# Designing a minibinder against the flavin reductase RutF

The target is RutF, a bacterial NADH-FMN oxidoreductase of the flavin reductase (DIM6/NTAB) family. The site combines helices, strands and a glycine-rich loop, with several positively charged side chains.

Target sequence: MTVVSLVTSTSAAPRHVGRAAPAPAEAPNFRAALRHLAGGVSVITTGQGEDRTGLTVTSLASLSAEPPTVMFGLNLGSSSFPVLARHGSFGVNFLNATQKQIADRFAGRNGEKGEARYAGASWTQGVTGAPLLEGALAALDCEVEELIERHSHAIVIGRVREVRLGGDDAALLYWRGDYERLGWMAEEARTALGLRGI

Starting binder, 85 residues: SKLARMRQQVVKIIDLYAGNELDFALYDKLNDILDDFEDGKINEDQVGEAVEALFLKFLGVDLEFTVIPNGDGSVSFEYRERPKR

Predicted starting complex, target first:
Amino acid sequence: MTVVSLVTSTSAAPRHVGRAAPAPAEAPNFRAALRHLAGGVSVITTGQGEDRTGLTVTSLASLSAEPPTVMFGLNLGSSSFPVLARHGSFGVNFLNATQKQIADRFAGRNGEKGEARYAGASWTQGVTGAPLLEGALAALDCEVEELIERHSHAIVIGRVREVRLGGDDAALLYWRGDYERLGWMAEEARTALGLRGI
Amino acid sequence: SKLARMRQQVVKIIDLYAGNELDFALYDKLNDILDDFEDGKINEDQVGEAVEALFLKFLGVDLEFTVIPNGDGSVSFEYRERPKR
Repeated sequence: MTVVSLVTSTSAAPRHVGRAAPAPAEAPNFRAALRHLAGGVSVITTGQGEDRTGLTVTSLASLSAEPPTVMFGLNLGSSSFPVLARHGSFGVNFLNATQKQIADRFAGRNGEKGEARYAGASWTQGVTGAPLLEGALAALDCEVEELIERHSHAIVIGRVREVRLGGDDAALLYWRGDYERLGWMAEEARTALGLRGI
Repeated sequence: SKLARMRQQVVKIIDLYAGNELDFALYDKLNDILDDFEDGKINEDQVGEAVEALFLKFLGVDLEFTVIPNGDGSVSFEYRERPKR
């Protein structure tokens, strides 16, 4: 029952008789466990012109193919939150293995803020107005469908309006506090395999 | 730059304690602290205390930072975990 507007006091329901909720796990142990969860690196872009900003995330997931829908977690303290909420649109840019500098800029690891994060890369505008990264593995142009606030974050649900596919390249991952490359082969190994594997 | 080197020292320490989330707010707060130090708004001891508070608030770890002046206006950071008591 969800009738909170009736202002009835929430007396102890029979459901909590004889049981207390377990204490939450300790946050440092939770973070230690999460270091083992390898994450694809995406950059969320939002805003237009000098208002544009964005953030690096590892939480992007597909939600539905029909209609095409994605979700990710957005820290409510992020400077990107008010811009994304105001514009109601965002780009999702899947980074390739050569784009870790872009990941660092949008994470704030190099000190750039807001529009300054866009330096050193080429951007276009999607049909929603959101910035989309040229050279990404793929870029999704999204409208915000829903923002669901939970604890320190909002779950952002986005309806995909345009898909741009990039070239074939290795993916950028984040694991144990560092970037990793999926599908990358060292130039020396490729050369040796080509000379000897033929 | 001197400020970039100071930033990367702390970023590396953050990355030892962070999970799999690239927390945008945490790095932005670090950048604010370091900007205040560069602008002379806080001194060497205050920057150390501010960084300690950042780790405790955002990562739940109680670190003691030792701030070492380099002689060129920048500092280096060393750290240890404080005993729980």

Every complex here is modelled, and every binding outcome is predicted rather than measured. Each candidate is made from, and compared with, the best design so far, called the baseline.

## Candidate 1: L16V

How does L16V affect the thermodynamic favourability of binding?

Result: It is predicted to be about the same. Binder position 16, in helix 1, hydrogen-bonds to target R35 through its backbone, which valine can do as well as leucine. The baseline stays.

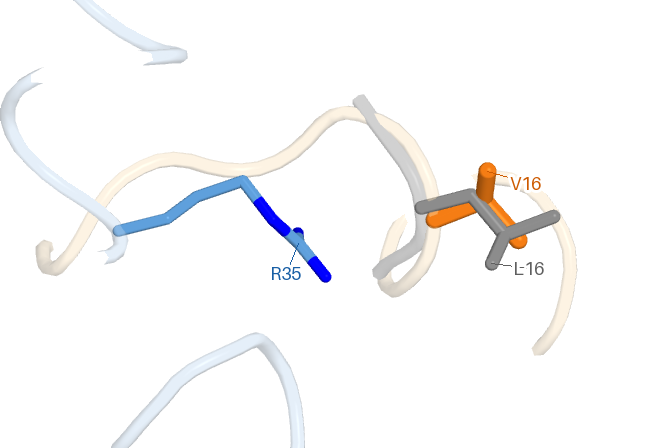
L16V beside target R35, with the old side chain gray, the new one orange and the target's residues blue. Only one of the repeated predictions is pictured each time, with dashes for its possible hydrogen bonds; some don't hold up in repeat predictions, and the text doesn't count them.

## Candidate 2: R7K/A25L

Does R7K/A25L make this a better binder?

Result: No, it is predicted to be worse. In helix 1, binder R7 lies against target N110 and G111 and hydrogen-bonds to the N110 backbone, whereas lysine only grazes N110. In helix 2, L25 gains contact with target G77. Losing arginine's bond may outweigh that gain, but neither change is isolated.

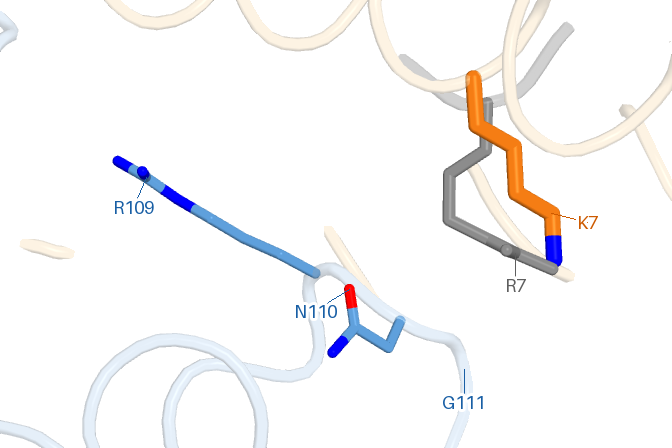
R7K with target R109, N110 and G111.

## Candidate 3: A18S

What is the call on A18S: keep, cut or indifferent?

Result: Keep; predicted binding improves. This binder loop position makes the same backbone hydrogen bond to target R35 with either residue, and binder N20 stops resting against target L37. The contacts do not explain the gain. A18S joins the baseline.

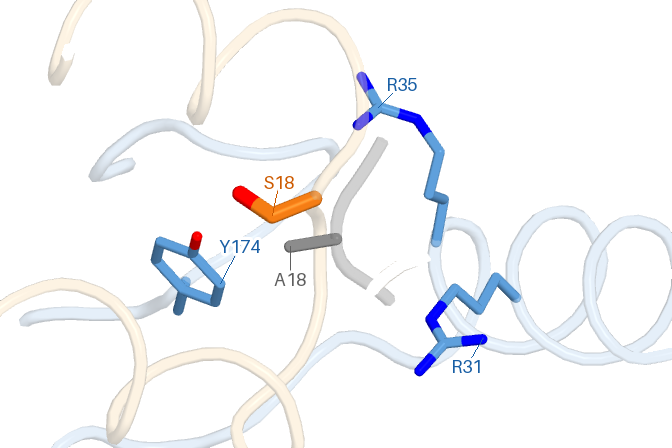
A18S with target R31, R35 and Y174.

## Candidate 4: L16Q

What does L16Q do to the favourability of binding?

Result: It is predicted to go down. Binder L16 only brushes target R35 in this baseline, while glutamine makes a backbone hydrogen bond to it. That does not explain the loss; since valine is tolerated earlier, the position may prefer a nonpolar side chain.

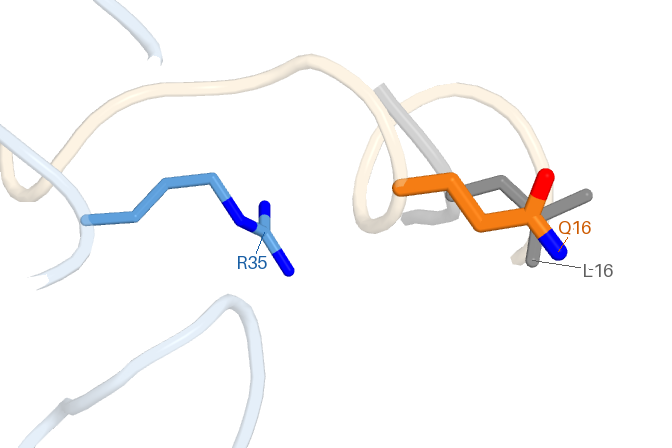
L16Q beside target R35.

## Candidate 5: D15T/E21K

Is the binder better with D15T/E21K?

Result: No, it is predicted to be far worse, and it cannot be placed reliably on the target. In the baseline, binder D15 in helix 1 forms a salt bridge with target R109, and binder loop residue E21 hydrogen-bonds to target T58 and S59. Removing both acids and adding a lysine probably suits this positive site poorly, though the blame cannot be divided.

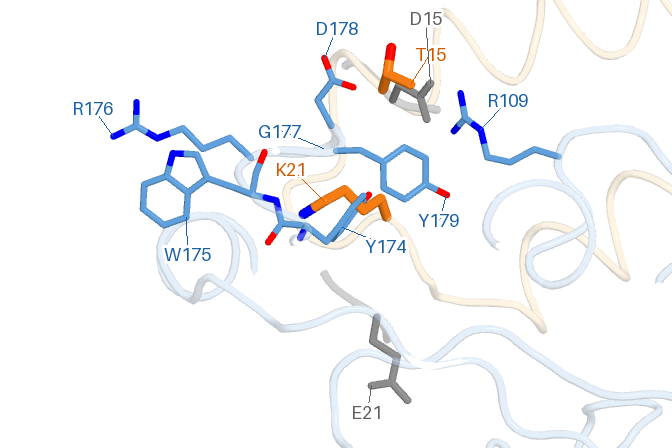
D15T/E21K laid onto the baseline's pose, with target residues including R109, Y174 and R176.

## Candidate 6: Q8I/L59M

Keep, cut or indifferent on Q8I/L59M?

Result: Cut; predicted binding worsens greatly. Binder Q8, in helix 1, hydrogen-bonds to the target R109 backbone, while isoleucine makes no lasting contact. In helix 3, M59 rests against target R31 as leucine does. The lost bond is a plausible cause, but Q8I is not tested alone.

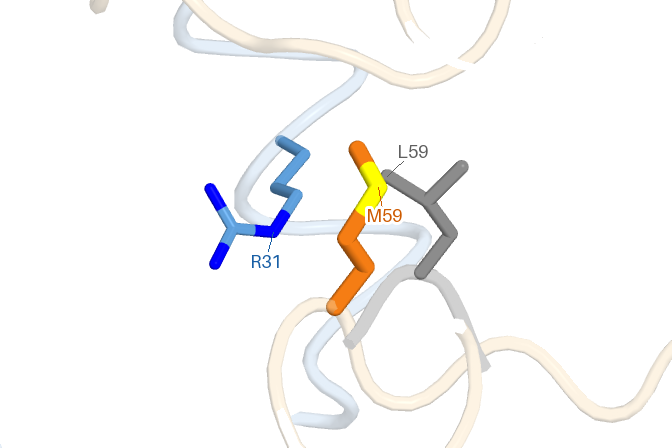
L59M beside target R31.

## Candidate 7: Y27D

How does the favourability of binding respond to Y27D?

Result: It falls in the prediction. Binder Y27, in helix 2, lies against target G108 and R109 and hydrogen-bonds to R109. Aspartate offers a salt bridge to R109 instead, which apparently cannot replace the ring's fit against the loop.

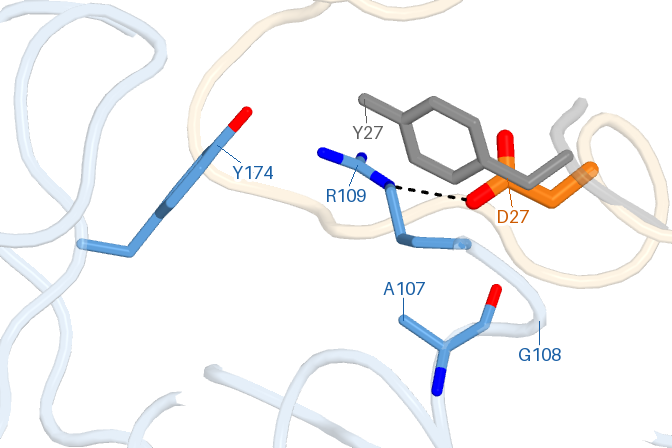
Y27D with target A107, G108, R109 and Y174.

## Candidate 8: S18Y

Does S18Y improve the binder?

Result: No, predicted binding is much the same. The binder loop keeps its backbone hydrogen bond to target R35, suggesting there is room for a large side chain. Binder E21 gains a salt bridge with target R31, without net benefit. S18 stays.

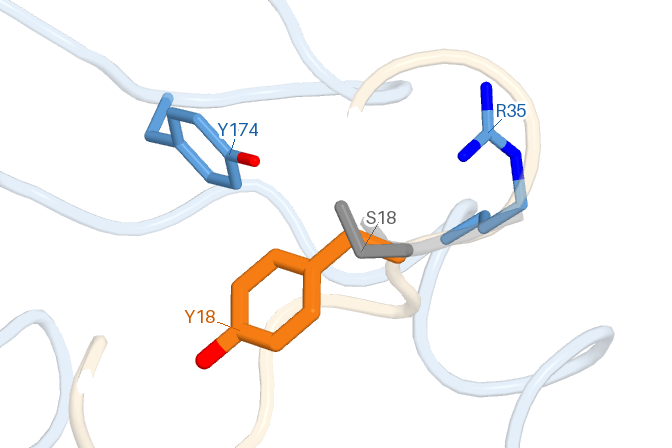
S18Y with target R35 and Y174.

## Candidate 9: V47L

What is the call on V47L?

Result: Cut; modelled binding worsens. Neither residue at this position in binder helix 3 makes sustained contact with the target. Contacts change elsewhere, with binder F24 leaving target Y174, so the larger side chain may act indirectly through the binder's own packing.

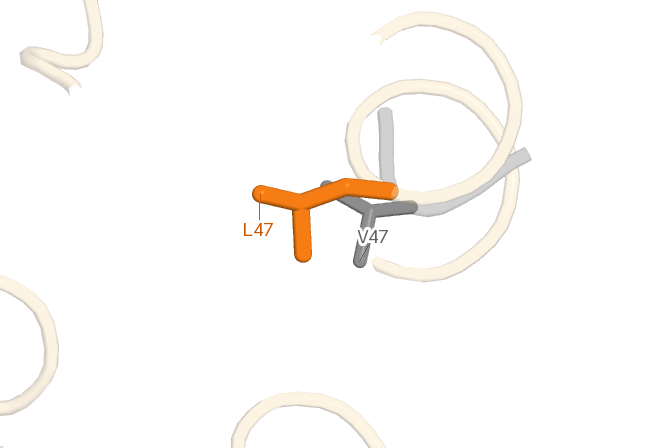
V47L, with no target residue close enough to draw.

## Candidate 10: D15Q

How is the favourability of binding affected by D15Q?

Result: It is predicted to drop sharply. Binder Q15 touches target R109 and gains hydrogen bonds with target R35 and G177, but a neutral amide cannot keep the R109 salt bridge. The negative charge seems to matter more than the added contacts, which also fits D15T/E21K.

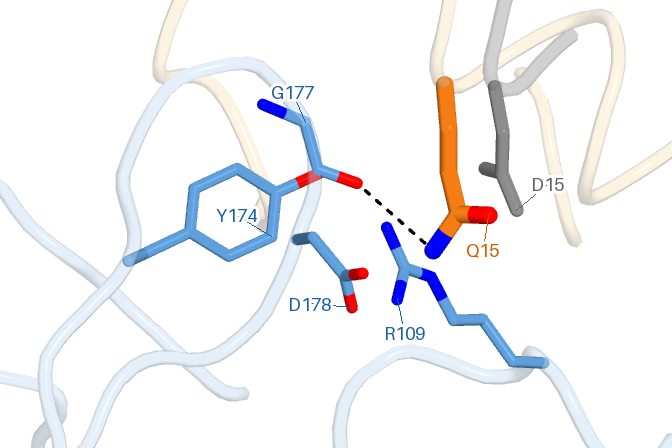
D15Q with target R109, Y174, G177 and D178.

## Candidate 11: L59Y

Does L59Y make a better binder?

Result: No, it is predicted to be about as good. Tyrosine, like binder L59, leans on target R31, so either bulky side chain seems able to cover the arginine's long stem. The baseline keeps leucine.

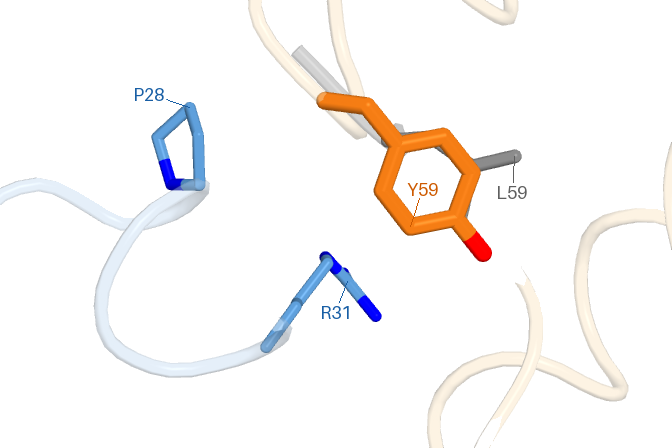
L59Y with target P28 and R31, the old binder laid onto the new pose.

## Candidate 12: S18L

Keep, cut or indifferent on S18L?

Result: Indifferent; predicted binding is flat. The backbone hydrogen bond to target R35 again survives. With leucine and tyrosine both matching binder S18, neither small size nor a hydroxyl appears to explain serine's advantage over alanine.

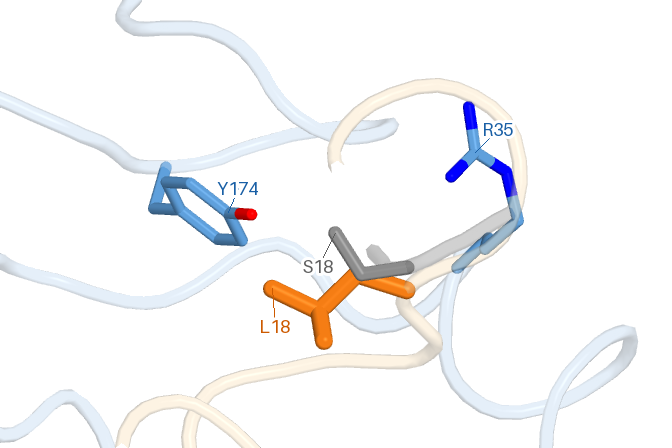
S18L with target R35 and Y174.

## Candidate 13: Y27L/N31S

What happens to the favourability of binding with Y27L/N31S?

Result: It is computed to go down. Binder L27 only skims target A107, G108 and R109, and S31, also in helix 2, loses asparagine's hydrogen bond to the target G108 backbone. The binder shifts, perhaps because the shorter side chains hold this loop less well.

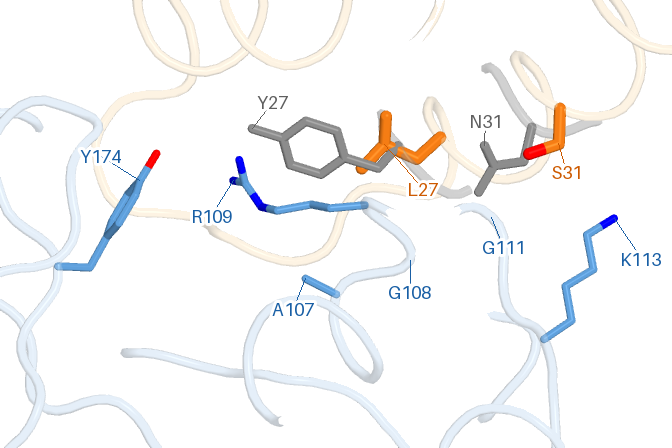
Y27L/N31S with target residues including G108, R109, G111 and K113.

## Candidate 14: F58Q

Is the binder improved by F58Q?

Result: No, predicted binding is essentially unchanged. Binder position 58, in helix 3, hydrogen-bonds to target R31 through its backbone before and after, which probably explains why the ring is dispensable. F58 stays.

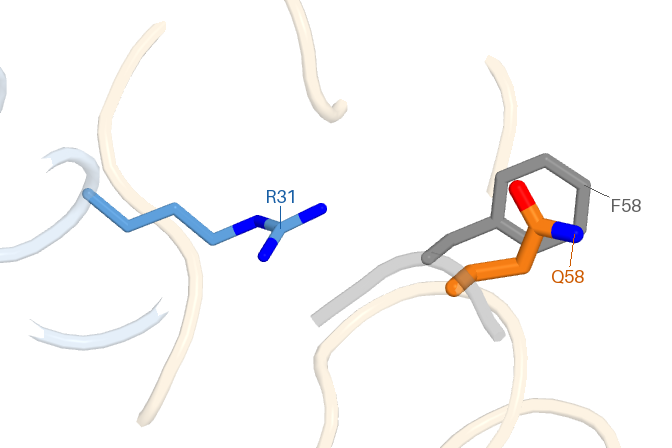
F58Q beside target R31.

## Candidate 15: E21L/L59D

What is the call on E21L/L59D?

Result: Cut; binding is expected to worsen. Binder L21 has no polar side chain and loses glutamate's hydrogen bonds to target T58 and S59. Binder D59 trades packing against target R31 for a backbone hydrogen bond to it. Either loss could be responsible.

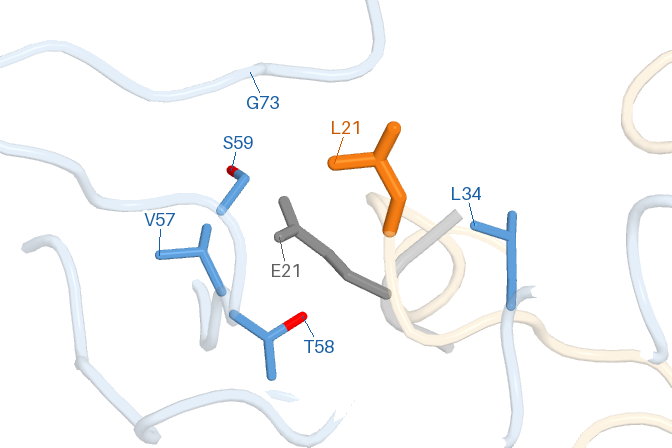
E21L with target L34, V57, T58, S59 and G73.

## Candidate 16: Y27L

How does Y27L alone affect the favourability of binding?

Result: It is predicted to decline. Leucine loses tyrosine's hydrogen bond to target R109 and its close fit against G108 and R109, and the binder again shifts. This change is therefore harmful without N31S, whose own effect remains unknown.

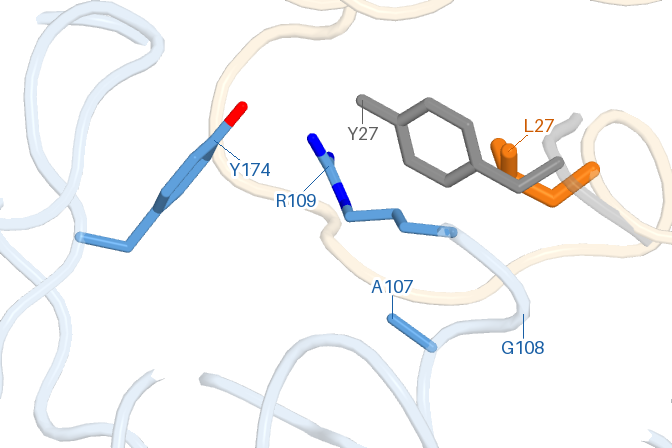
Y27L with target A107, G108, R109 and Y174.

## Candidate 17: F24Q/I68V

Does F24Q/I68V make this a better binder?

Result: Yes, it is predicted to. In helix 2, binder F24 rests against target T56 and Y174. With the binder shifted, Q24 hydrogen-bonds to target S78 and S80 and the backbones of G54 and F106, and nestles against target L55, A107 and R117. An amide both donates and accepts hydrogen bonds, which plausibly suits this polar pocket.

Binder position 68, in strand 1, has no stable target contact either way. F24Q is thus the likelier cause, but it is not isolated. Both changes join the baseline.

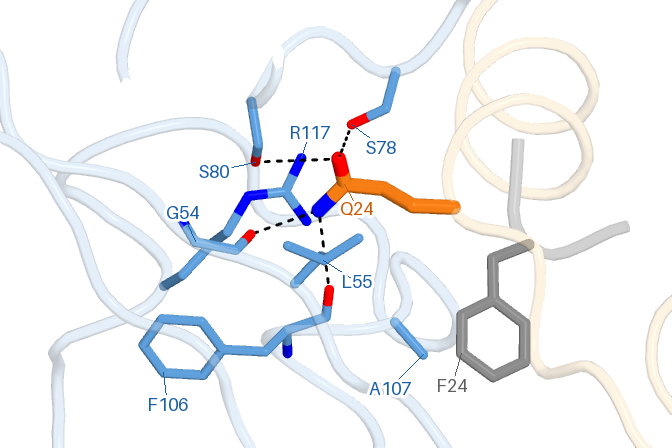
F24Q with target residues including G54, S78, S80 and F106, the old binder laid onto the new pose.

## Candidate 18: R7K/Y27L

Keep, cut or indifferent on R7K/Y27L?

Result: Cut; predicted binding worsens. Binder K7 loses arginine's hydrogen bond to the target N110 backbone. Binder L27 still lies against target G108 and R109 but lacks tyrosine's hydrogen bond to R109. Both losses echo earlier candidates, and either may contribute.

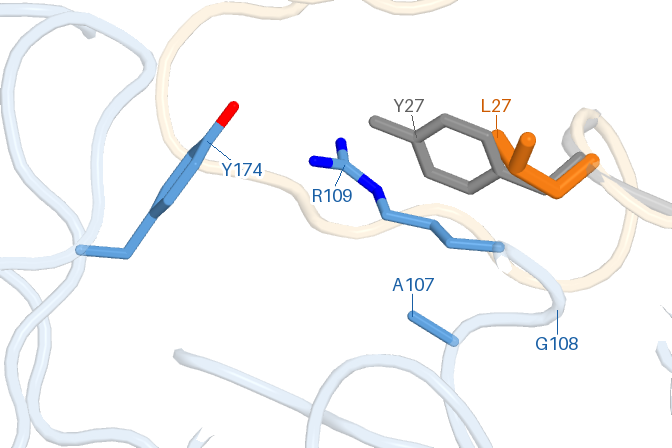
Y27L with target A107, G108, R109 and Y174.

## The final design: A18S/F24Q/I68V

The best design is candidate 17, carrying A18S/F24Q/I68V. It is predicted to bind far better than the start, and its interface is modelled with confidence.

Final sequence: SKLARMRQQVVKIIDLYSGNELDQALYDKLNDILDDFEDGKINEDQVGEAVEALFLKFLGVDLEFTVVPNGDGSVSFEYRERPKR

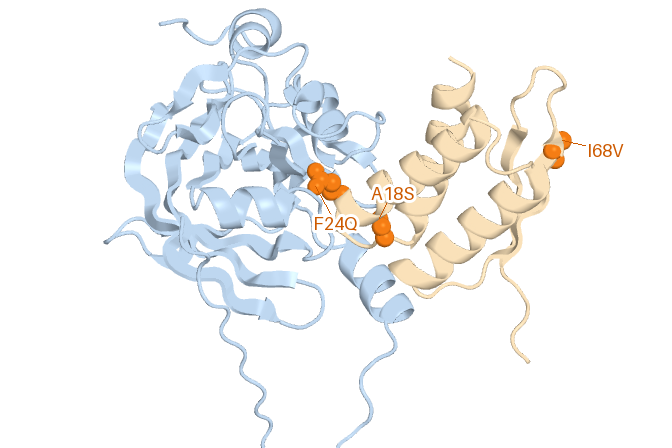
The final complex, with the target pale blue, the binder pale orange and the A18S/F24Q/I68V side chains as orange spheres.

## What this target wants from a binder

The predictions favour a firm hold on the target loop around R109. The clearest evidence supports an acid at binder position 15 for the salt bridge, and tyrosine at 27 for both packing and hydrogen bonding. Paired changes suggest glutamine at binder position 24 for the pocket by target S78 and S80, arginine at 7 for the target N110 backbone, and keeping binder Q8 and E21, the latter now bonded to target H153. Binder D28 and D32 pair with target R117 and K113, though neither is tested.

Binder positions 18 and 58, whose modelled contacts come from the backbone, tolerate very different side chains, although alanine at 18 fares worse than serine. Position 16 accepts leucine or valine, and 59 leucine or tyrosine.

The predictions disfavour neutralising binder D15, replacing Y27 with leucine or aspartate, putting glutamine at 16, and enlarging V47 to leucine, even though it lies outside the interface.